Mutating a nanobody against an IDEAL domain-containing protein

The target was an IDEAL domain-containing protein from Bacillaceae.

Target sequence: MDVNGKIIQGEFDRINDEFVLNQVKHFTTQSTLNKDQMDSIYDYLMNHKDEEDGQILTLNEQMLVRLSQEESSQFIEDLNQIRDLYE

Starting nanobody, numbered sequentially rather than by an antibody scheme: EVQLVESGGGVVQPGRSLRLSCAASGFLLSSYSVHWVRQAPGKGLEWIGNIWTSGSTKYNPSLKSLVTISRDDSTNTLYLQMNSLRAEDTAIYYCARSVYSDSSSGGLYVLDSWGKGTLVTVSS

Predicted starting complex, target first:
Amino acid sequence: MDVNGKIIQGEFDRINDEFVLNQVKHFTTQSTLNKDQMDSIYDYLMNHKDEEDGQILTLNEQMLVRLSQEESSQFIEDLNQIRDLYE
Amino acid sequence: EVQLVESGGGVVQPGRSLRLSCAASGFLLSSYSVHWVRQAPGKGLEWIGNIWTSGSTKYNPSLKSLVTISRDDSTNTLYLQMNSLRAEDTAIYYCARSVYSDSSSGGLYVLDSWGKGTLVTVSS
Repeated sequence: MDVNGKIIQGEFDRINDEFVLNQVKHFTTQSTLNKDQMDSIYDYLMNHKDEEDGQILTLNEQMLVRLSQEESSQFIEDLNQIRDLYE
Repeated sequence: EVQLVESGGGVVQPGRSLRLSCAASGFLLSSYSVHWVRQAPGKGLEWIGNIWTSGSTKYNPSLKSLVTISRDDSTNTLYLQMNSLRAEDTAIYYCARSVYSDSSSGGLYVLDSWGKGTLVTVSS
């Protein structure tokens, strides 16, 4: 099932109960996230959503992506939608 | 309290080698994915590589032949060995911890804890 969020895109794999992350902002990647991994990322970003400097991610392609505070909030919103897809 | 302290920086001549250290406290290096990152003057952050809990490493393809990451679990210390240093390797070098370790087919890491960095200047 395709998921097109504000700044992330990917596919939810209902057979394996995993999200395949294909894009963050304009960067293409391929990361597979189970429920525990998804929840860990979500909890961290929620607890740090007010940081002015935003967050720094690594992507599977071995690059650093900085998210501004606004982009981090958009990331959180997208994750929240995806978290509802896990069993 | 999670703390990462880099050391081993300094002025070094081109063509020489240098080993940087990152002493960790408040967590075990063997329980997290830990990364080396650098920032050259006036440039953005550049990922160097990581070591997973298993001890496996992955490197930035542009740096792969020049760097080696290792870990000493008995001293809870991360190392970055750099060889054949060039002027463009002048940068502040940081070690950083991920929020969680990920051993699946690909990694998305949020780097939550950083050291203050150690300056390496490559100058003749």

All structures and effects on binding were computed, and none was tested by experiment.

The first trial put histidine in place of the binder's Tyr100, in the CDR3 loop. The starting design had no reliable modeled position on the target, so the tyrosine had no assignable contacts. Predicted binding after the mutation was about the same. The variant could not be placed reliably either, and the starting design remained the reference, the running best on which each trial was built.

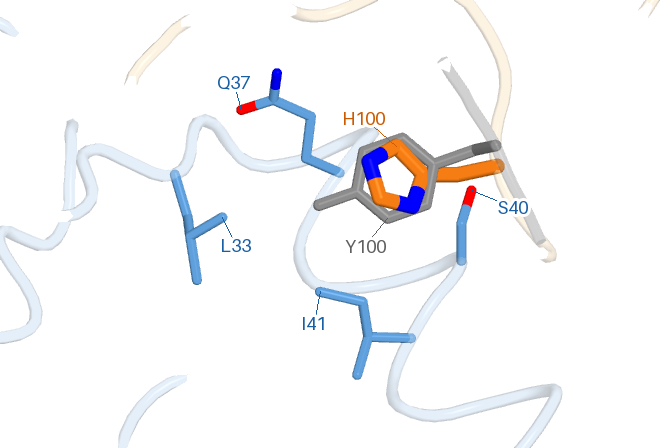
Histidine (orange) in place of binder Tyr100 (gray), with target Leu33, Gln37, Ser40 and Ile41 in blue. In every panel, a dashed line is a polar contact in that particular model; some don't hold up in repeat predictions, and the text doesn't count them.

Trial 2 put histidine in place of Tyr109 and alanine in place of Val110, two CDR3 residues likewise without known partners. With both present, the binder's predicted hold stayed much as it was, and neither was kept. His109 did form a backbone-to-backbone hydrogen bond with target Thr58, and Ala110 rested against target Tyr44, but these contacts brought no clear gain.

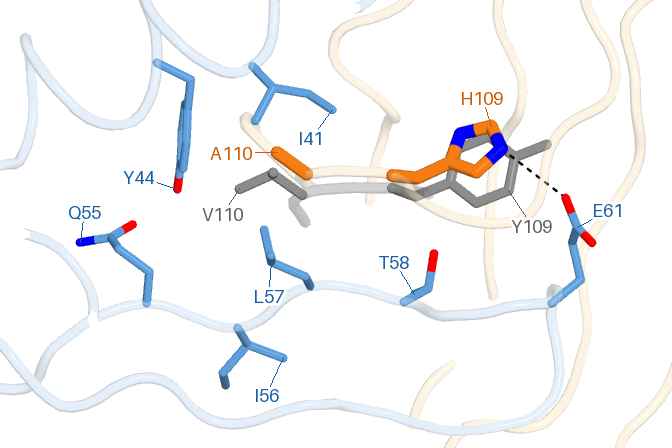
Histidine and alanine at binder positions 109 and 110, with target residues including Tyr44 and Thr58.

Trial 3 put valine in place of Asp112, another CDR3 residue with no defined contacts. This mutation helped predicted binding, and the variant became the reference. Val112 packed against target Tyr44. A small hydrophobic side chain probably suited that aromatic ring better than a carboxylate, which is costly to withdraw from water.

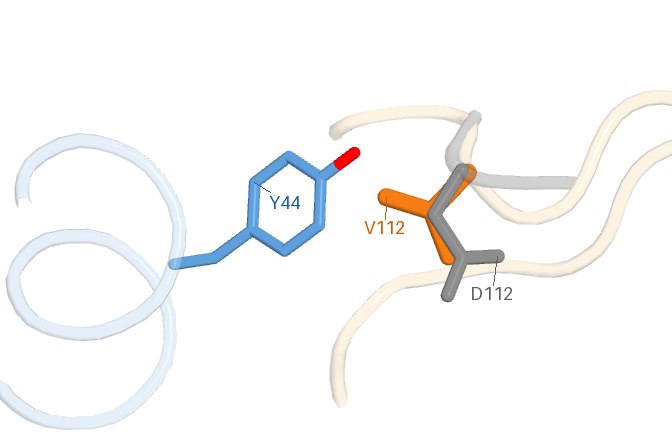
Valine in place of binder Asp112, with target Tyr44.

Trial 4 put proline in place of Gly107 and tyrosine in place of Leu108, both in CDR3. The glycine had grazed target Ser31, Thr58, Asn60 and Glu61, while the leucine lay against target Ile41 and Leu59. The pair rendered the binder far less potent in the predictions and was dropped. No dependable binding position remained. Proline may have restricted the loop, or tyrosine may have crowded it; the trial did not separate them.

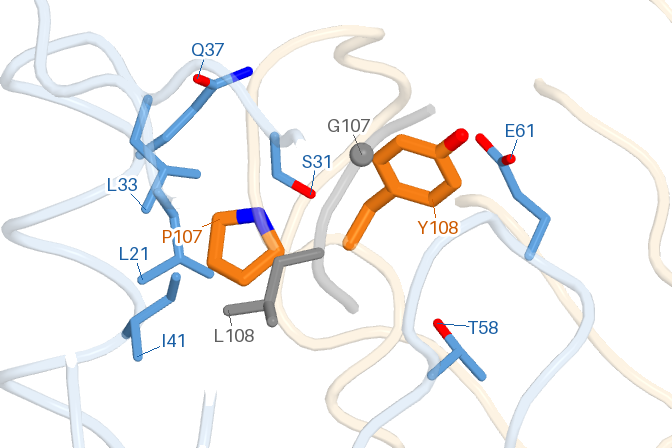
Binder mutations to Pro107 and Tyr108 overlaid on the earlier design's pose, with target residues including Ser31, Ile41 and Thr58.

Trial 5 put lysine in place of Ser104, which had no lasting target contact, and phenylalanine in place of Val112, the CDR3 partner of target Tyr44. Predicted binding after these mutations was weaker, so the reference stood. The binder lost its well-defined placement. The larger ring may have fitted poorly at position 112, although the lysine could also have contributed.

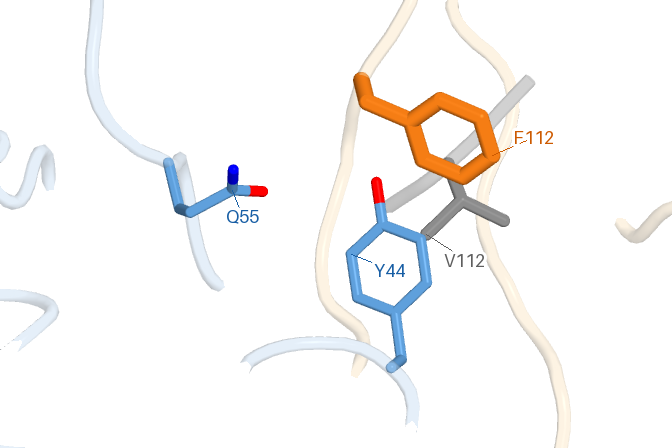
Phenylalanine in place of binder Val112, with target Tyr44 and Gln55.

Trial 6 put asparagine in place of Lys58, a CDR2 residue that formed a salt bridge with target Glu61 and leaned on target Gln62. With asparagine present, the modeled grip held about steady, and the reference was retained. Asn58 only brushed Glu61, while binder Leu108 gained packing against target Leu21 and Leu57. Either the salt bridge was worth little or the new packing offset its loss.

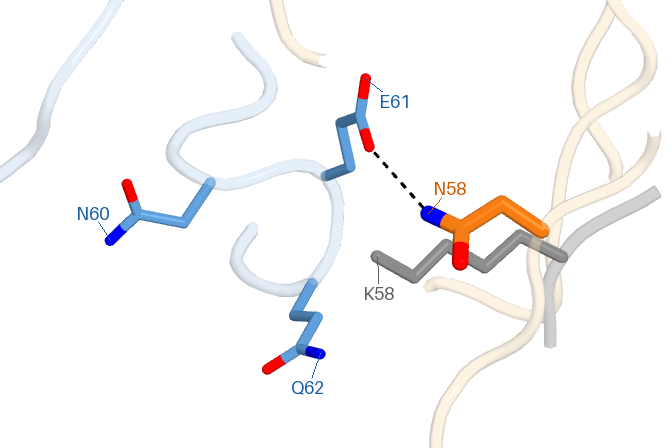
Asparagine in place of binder Lys58, with target Asn60, Glu61 and Gln62.

Trial 7 put glycine in place of the binder's Tyr109, which hydrogen-bonded through its backbone to target Thr58 and packed against target Glu61. This made little difference to predicted binding and was not carried forward. Gly109 preserved the bonds to Thr58, suggesting that the backbone mattered more than the ring. Binder Trp47 gained a hydrogen bond to the Glu61 backbone and binder Leu108 reached target Leu21 and Leu33, while binder Pro61 left target Gln62.

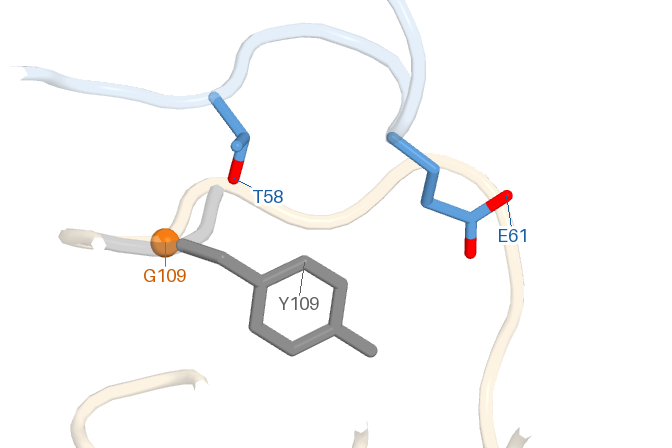
Glycine in place of binder Tyr109, with target Thr58 and Glu61.

Trial 8 put arginine in place of Trp52 in CDR2 and leucine in place of Val99 in CDR3. The old residues had rested on target Glu61 and Tyr44, respectively. Together the mutations rendered the binder more potent in the predictions, and both entered the reference. Arg52 formed a salt bridge with Glu61, and Leu99 spanned Ser40, Ile41 and Tyr44 on the target's helix. Among other shifts, binder Asn50 gained a hydrogen bond to Glu61, and binder Trp47 met target Met63. Charge pairing and broader hydrophobic coverage were both plausible causes.

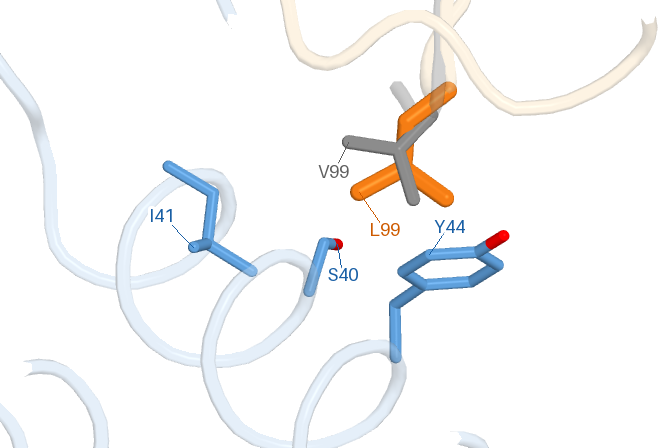
Leucine in place of binder Val99, with target Ser40, Ile41 and Tyr44.

Trial 9 put alanine in place of the binder's Gly107, whose backbone hydrogen-bonded to target Thr58. Computed binding after the mutation was weaker, and glycine stayed. Ala107 made a backbone hydrogen bond with target Asn60 and packed against it and Glu61. However, binder Trp47 lost target Met63, and binder Ser103 lost its backbone hydrogen bond to target Gln37. The added methyl group may have shifted this version of the loop unfavorably.

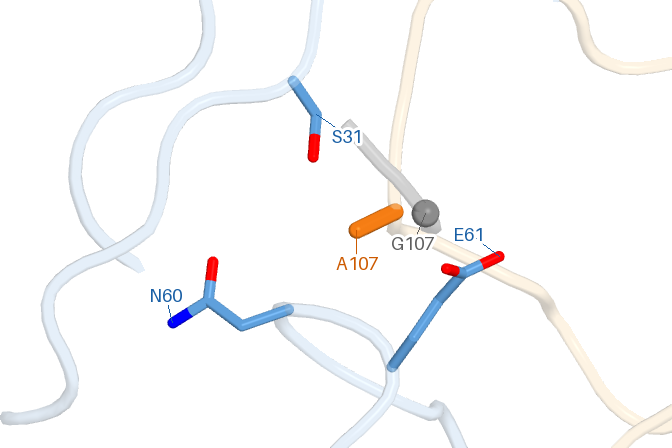
Alanine in place of binder Gly107, with target Ser31, Asn60 and Glu61.

Trial 10 put tryptophan in place of the binder's Val112, which sat against target Tyr44. With tryptophan present, the predicted hold loosened greatly, and the mutation was discarded. The binder could no longer be positioned with confidence. Together with the phenylalanine trial, this suggested too little room for a large aromatic side chain.

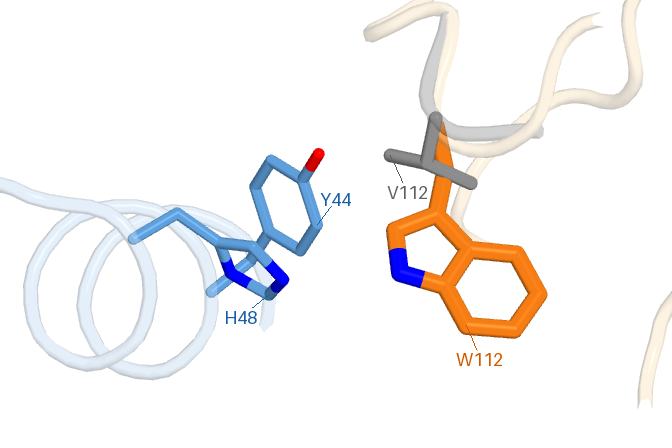
Tryptophan in place of binder Val112, with target Tyr44 and His48.

Trial 11 put tyrosine in place of the binder's Arg52, the salt-bridge partner of target Glu61. This hurt predicted binding badly, so arginine remained. Tyr52 packed against Glu61 and hydrogen-bonded to it, but binder Asn50 lost its own bond to that residue, and the contacts with target Met63 and Gln37 described above disappeared. A neutral hydrogen bond apparently could not replace a positive charge here.

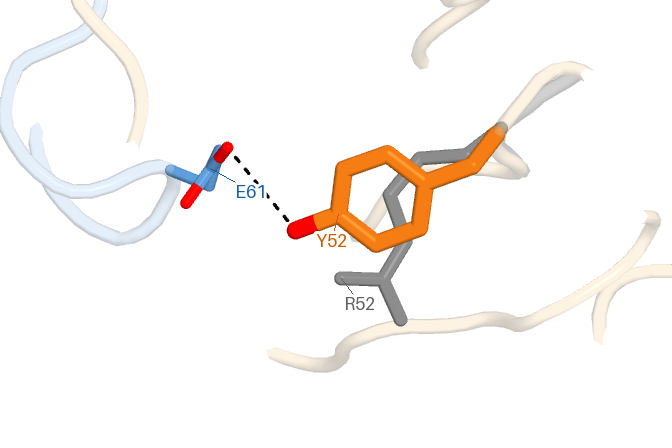
Tyrosine in place of binder Arg52, with target Glu61.

Trial 12 put tryptophan in place of the binder's Leu99, which covered target Ser40, Ile41 and Tyr44. The mutation lowered predicted potency and was not kept. Trp99 hydrogen-bonded to Ser40 and lay against Tyr44, but neither it nor binder Val110 packed against Ile41 any longer. Binder Tyr100 and Leu108 picked up Ser40 and Ile41, respectively. The rigid indole probably matched the helix surface less well than leucine.

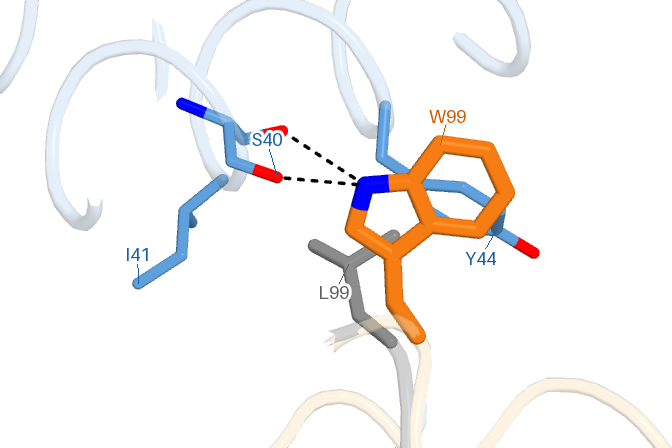
Tryptophan in place of binder Leu99, with target Ser40, Ile41 and Tyr44.

Trial 13 put arginine in place of the binder's Leu108 and glutamine in place of its Tyr109. The leucine had touched target Ser31, and the tyrosine had packed against and hydrogen-bonded to target Thr58 and Glu61. Predicted binding afterward was far weaker, leaving the reference unchanged. No trustworthy arrangement of the complex emerged. A charge near the target's leucines was a plausible cause, but arginine was never tested alone.

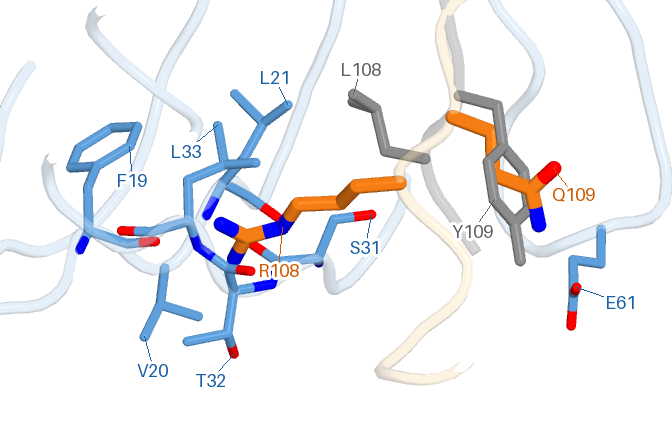
Binder mutations to Arg108 and Gln109 overlaid on the earlier design's pose, with target residues including Leu21, Ser31, Leu33 and Glu61.

Trial 14 put serine in place of His35, a CDR1 residue that only skimmed target Thr58. With serine present, the modeled hold loosened, and histidine was retained. Ser35 made no persistent target contact. Binder Gly106 and Gly107 gained backbone hydrogen bonds, but binder Trp47, Asn50 and Ser103 lost their links to target Met63, Glu61 and Gln37, respectively. The histidine may have helped position other interface residues.

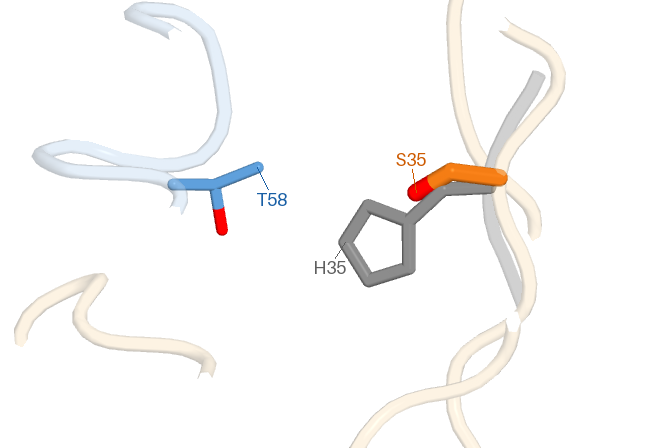
Serine in place of binder His35, with target Thr58.

Trial 15 put asparagine in place of Ser98, a CDR3 residue with no consistent target contact. The mutation helped predicted binding and joined the reference. The contacts did not explain why: Asn98 had no steady partner either, and binder Trp47 and Ser103 lost their links to target Met63 and Gln37. Those same losses were therefore unlikely to explain the earlier setbacks by themselves.

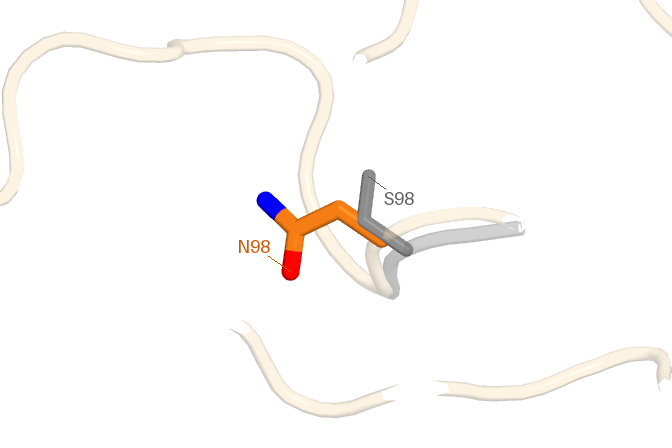
Asparagine in place of binder Ser98, with no target residue near enough to draw.

Trial 16 again put glycine in place of the binder's Tyr109, which packed against and hydrogen-bonded to target Thr58 and Glu61. The mutation rendered the binder more potent in the predictions, giving a new reference. Gly109 kept the backbone bonds to Thr58. Binder Leu108 gained packing with target Leu21 and a backbone hydrogen bond to target Ser31, and binder Gly106 bonded to Glu61, while binder Lys58 and Gly107 gave up some contacts. Removing the ring perhaps let the loop resettle, a benefit that appeared to depend on mutations adopted since trial 7.

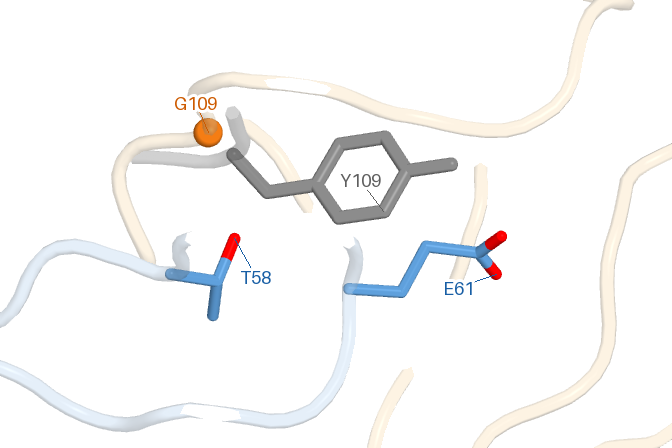
Glycine in place of binder Tyr109, with target Thr58 and Glu61.

Trial 17 put proline in place of Ser104 in CDR3, which still lacked a regular target partner. Predicted binding after the mutation was about the same, and serine stayed. Pro104 found no partner either, and binder Gly106 lost its bond to target Glu61. This part of the loop seemed to tolerate stiffening.

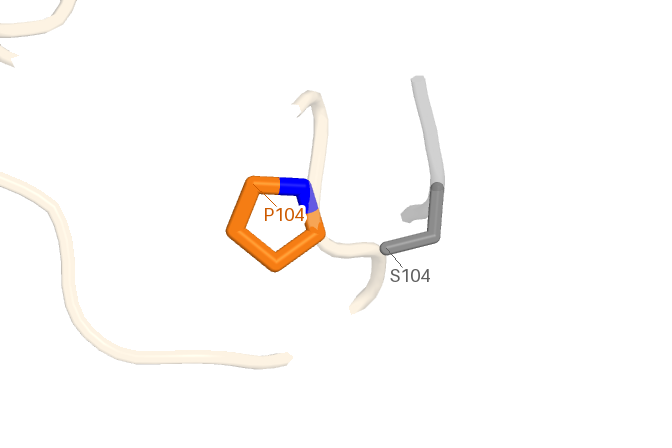
Proline in place of binder Ser104, with no target residue near enough to draw.

Trial 18 put asparagine in place of the binder's Lys58 and isoleucine in place of its Tyr100. The lysine had lightly touched target Asn60, Glu61 and Gln62, and the tyrosine had rested on target Gln37 and Ile41. With both mutations present, the predicted grip barely changed, and neither was adopted. Asn58 hydrogen-bonded to Glu61 and Ile100 kept only Gln37, while binder Leu99 and Leu108 lost some packing. Gains and losses may have balanced.

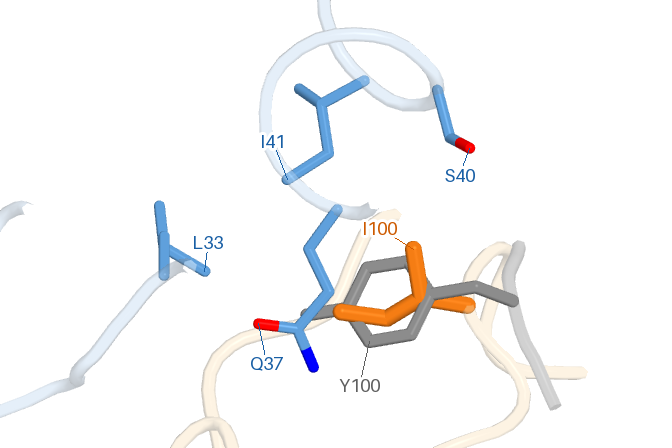
Isoleucine in place of binder Tyr100, with target Leu33, Gln37, Ser40 and Ile41.

Trial 19 again put alanine in place of the binder's Gly107, now bonded backbone to backbone with target Asn60. This left predicted binding essentially unchanged, and the reference stood. Ala107 only grazed target Ser31, Thr32, Gln37 and Thr58, and binder Gly106 took over from Leu108 in bonding to Ser31 while releasing target Glu61. With glycine at position 109, the loop may have absorbed the methyl group more easily than in trial 9.

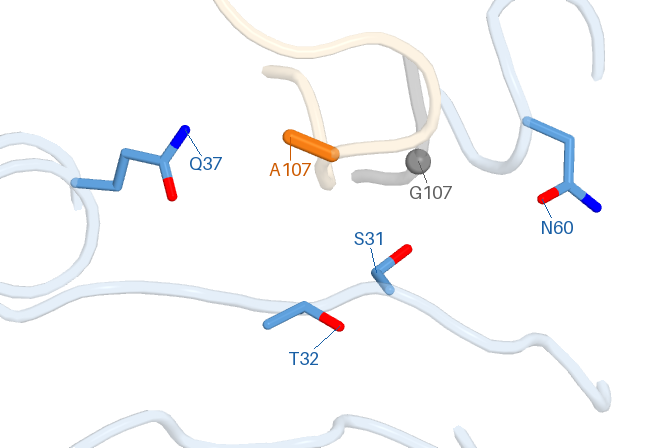
Alanine in place of binder Gly107, with target Ser31, Thr32, Gln37 and Asn60.

The best design overall came from trial 16. It carried the mutations to Arg52, Asn98, Leu99, Gly109 and Val112, had a confidently modeled interface, and was predicted to bind far better than the start.

Final sequence: EVQLVESGGGVVQPGRSLRLSCAASGFLLSSYSVHWVRQAPGKGLEWIGNIRTSGSTKYNPSLKSLVTISRDDSTNTLYLQMNSLRAEDTAIYYCARNLYSDSSSGGLGVLVSWGKGTLVTVSS

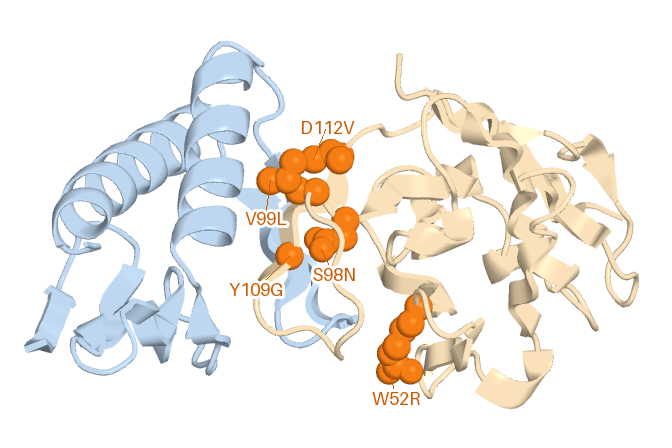
The whole final complex, with the target pale blue, the binder pale orange and side chains that differ from the start as orange spheres.

Against this target, the predictions favored a CDR3 that covered the helix around target Ile41 and Tyr44 with modest aliphatic side chains, supplied by Leu99, Val110 and Val112. The same loop paired its backbone with a target strand, binder Gly109 with target Thr58 and binder Leu111 with target Ile56, while binder Leu108 met target Leu21, Leu33 and Leu57. At target Glu61, the favored partner was a positive charge, binder Arg52, supported by a hydrogen bond from Asn50. Framework residues Val37, Leu45, Trp47 and Trp114 added hydrophobic packing around target Ile56 and Leu64, although they were never varied. Binder His35 and Asn98 were each preferred to serine despite little direct contact.

The predictions disfavored tryptophan at binder positions 99 and 112 and tyrosine at 52. They also disfavored proline at 107 combined with tyrosine at 108, and arginine at 108 combined with glutamine at 109. The best-supported choice for that stretch was a leucine flanked by glycines, with the backbone free to hydrogen-bond to the target.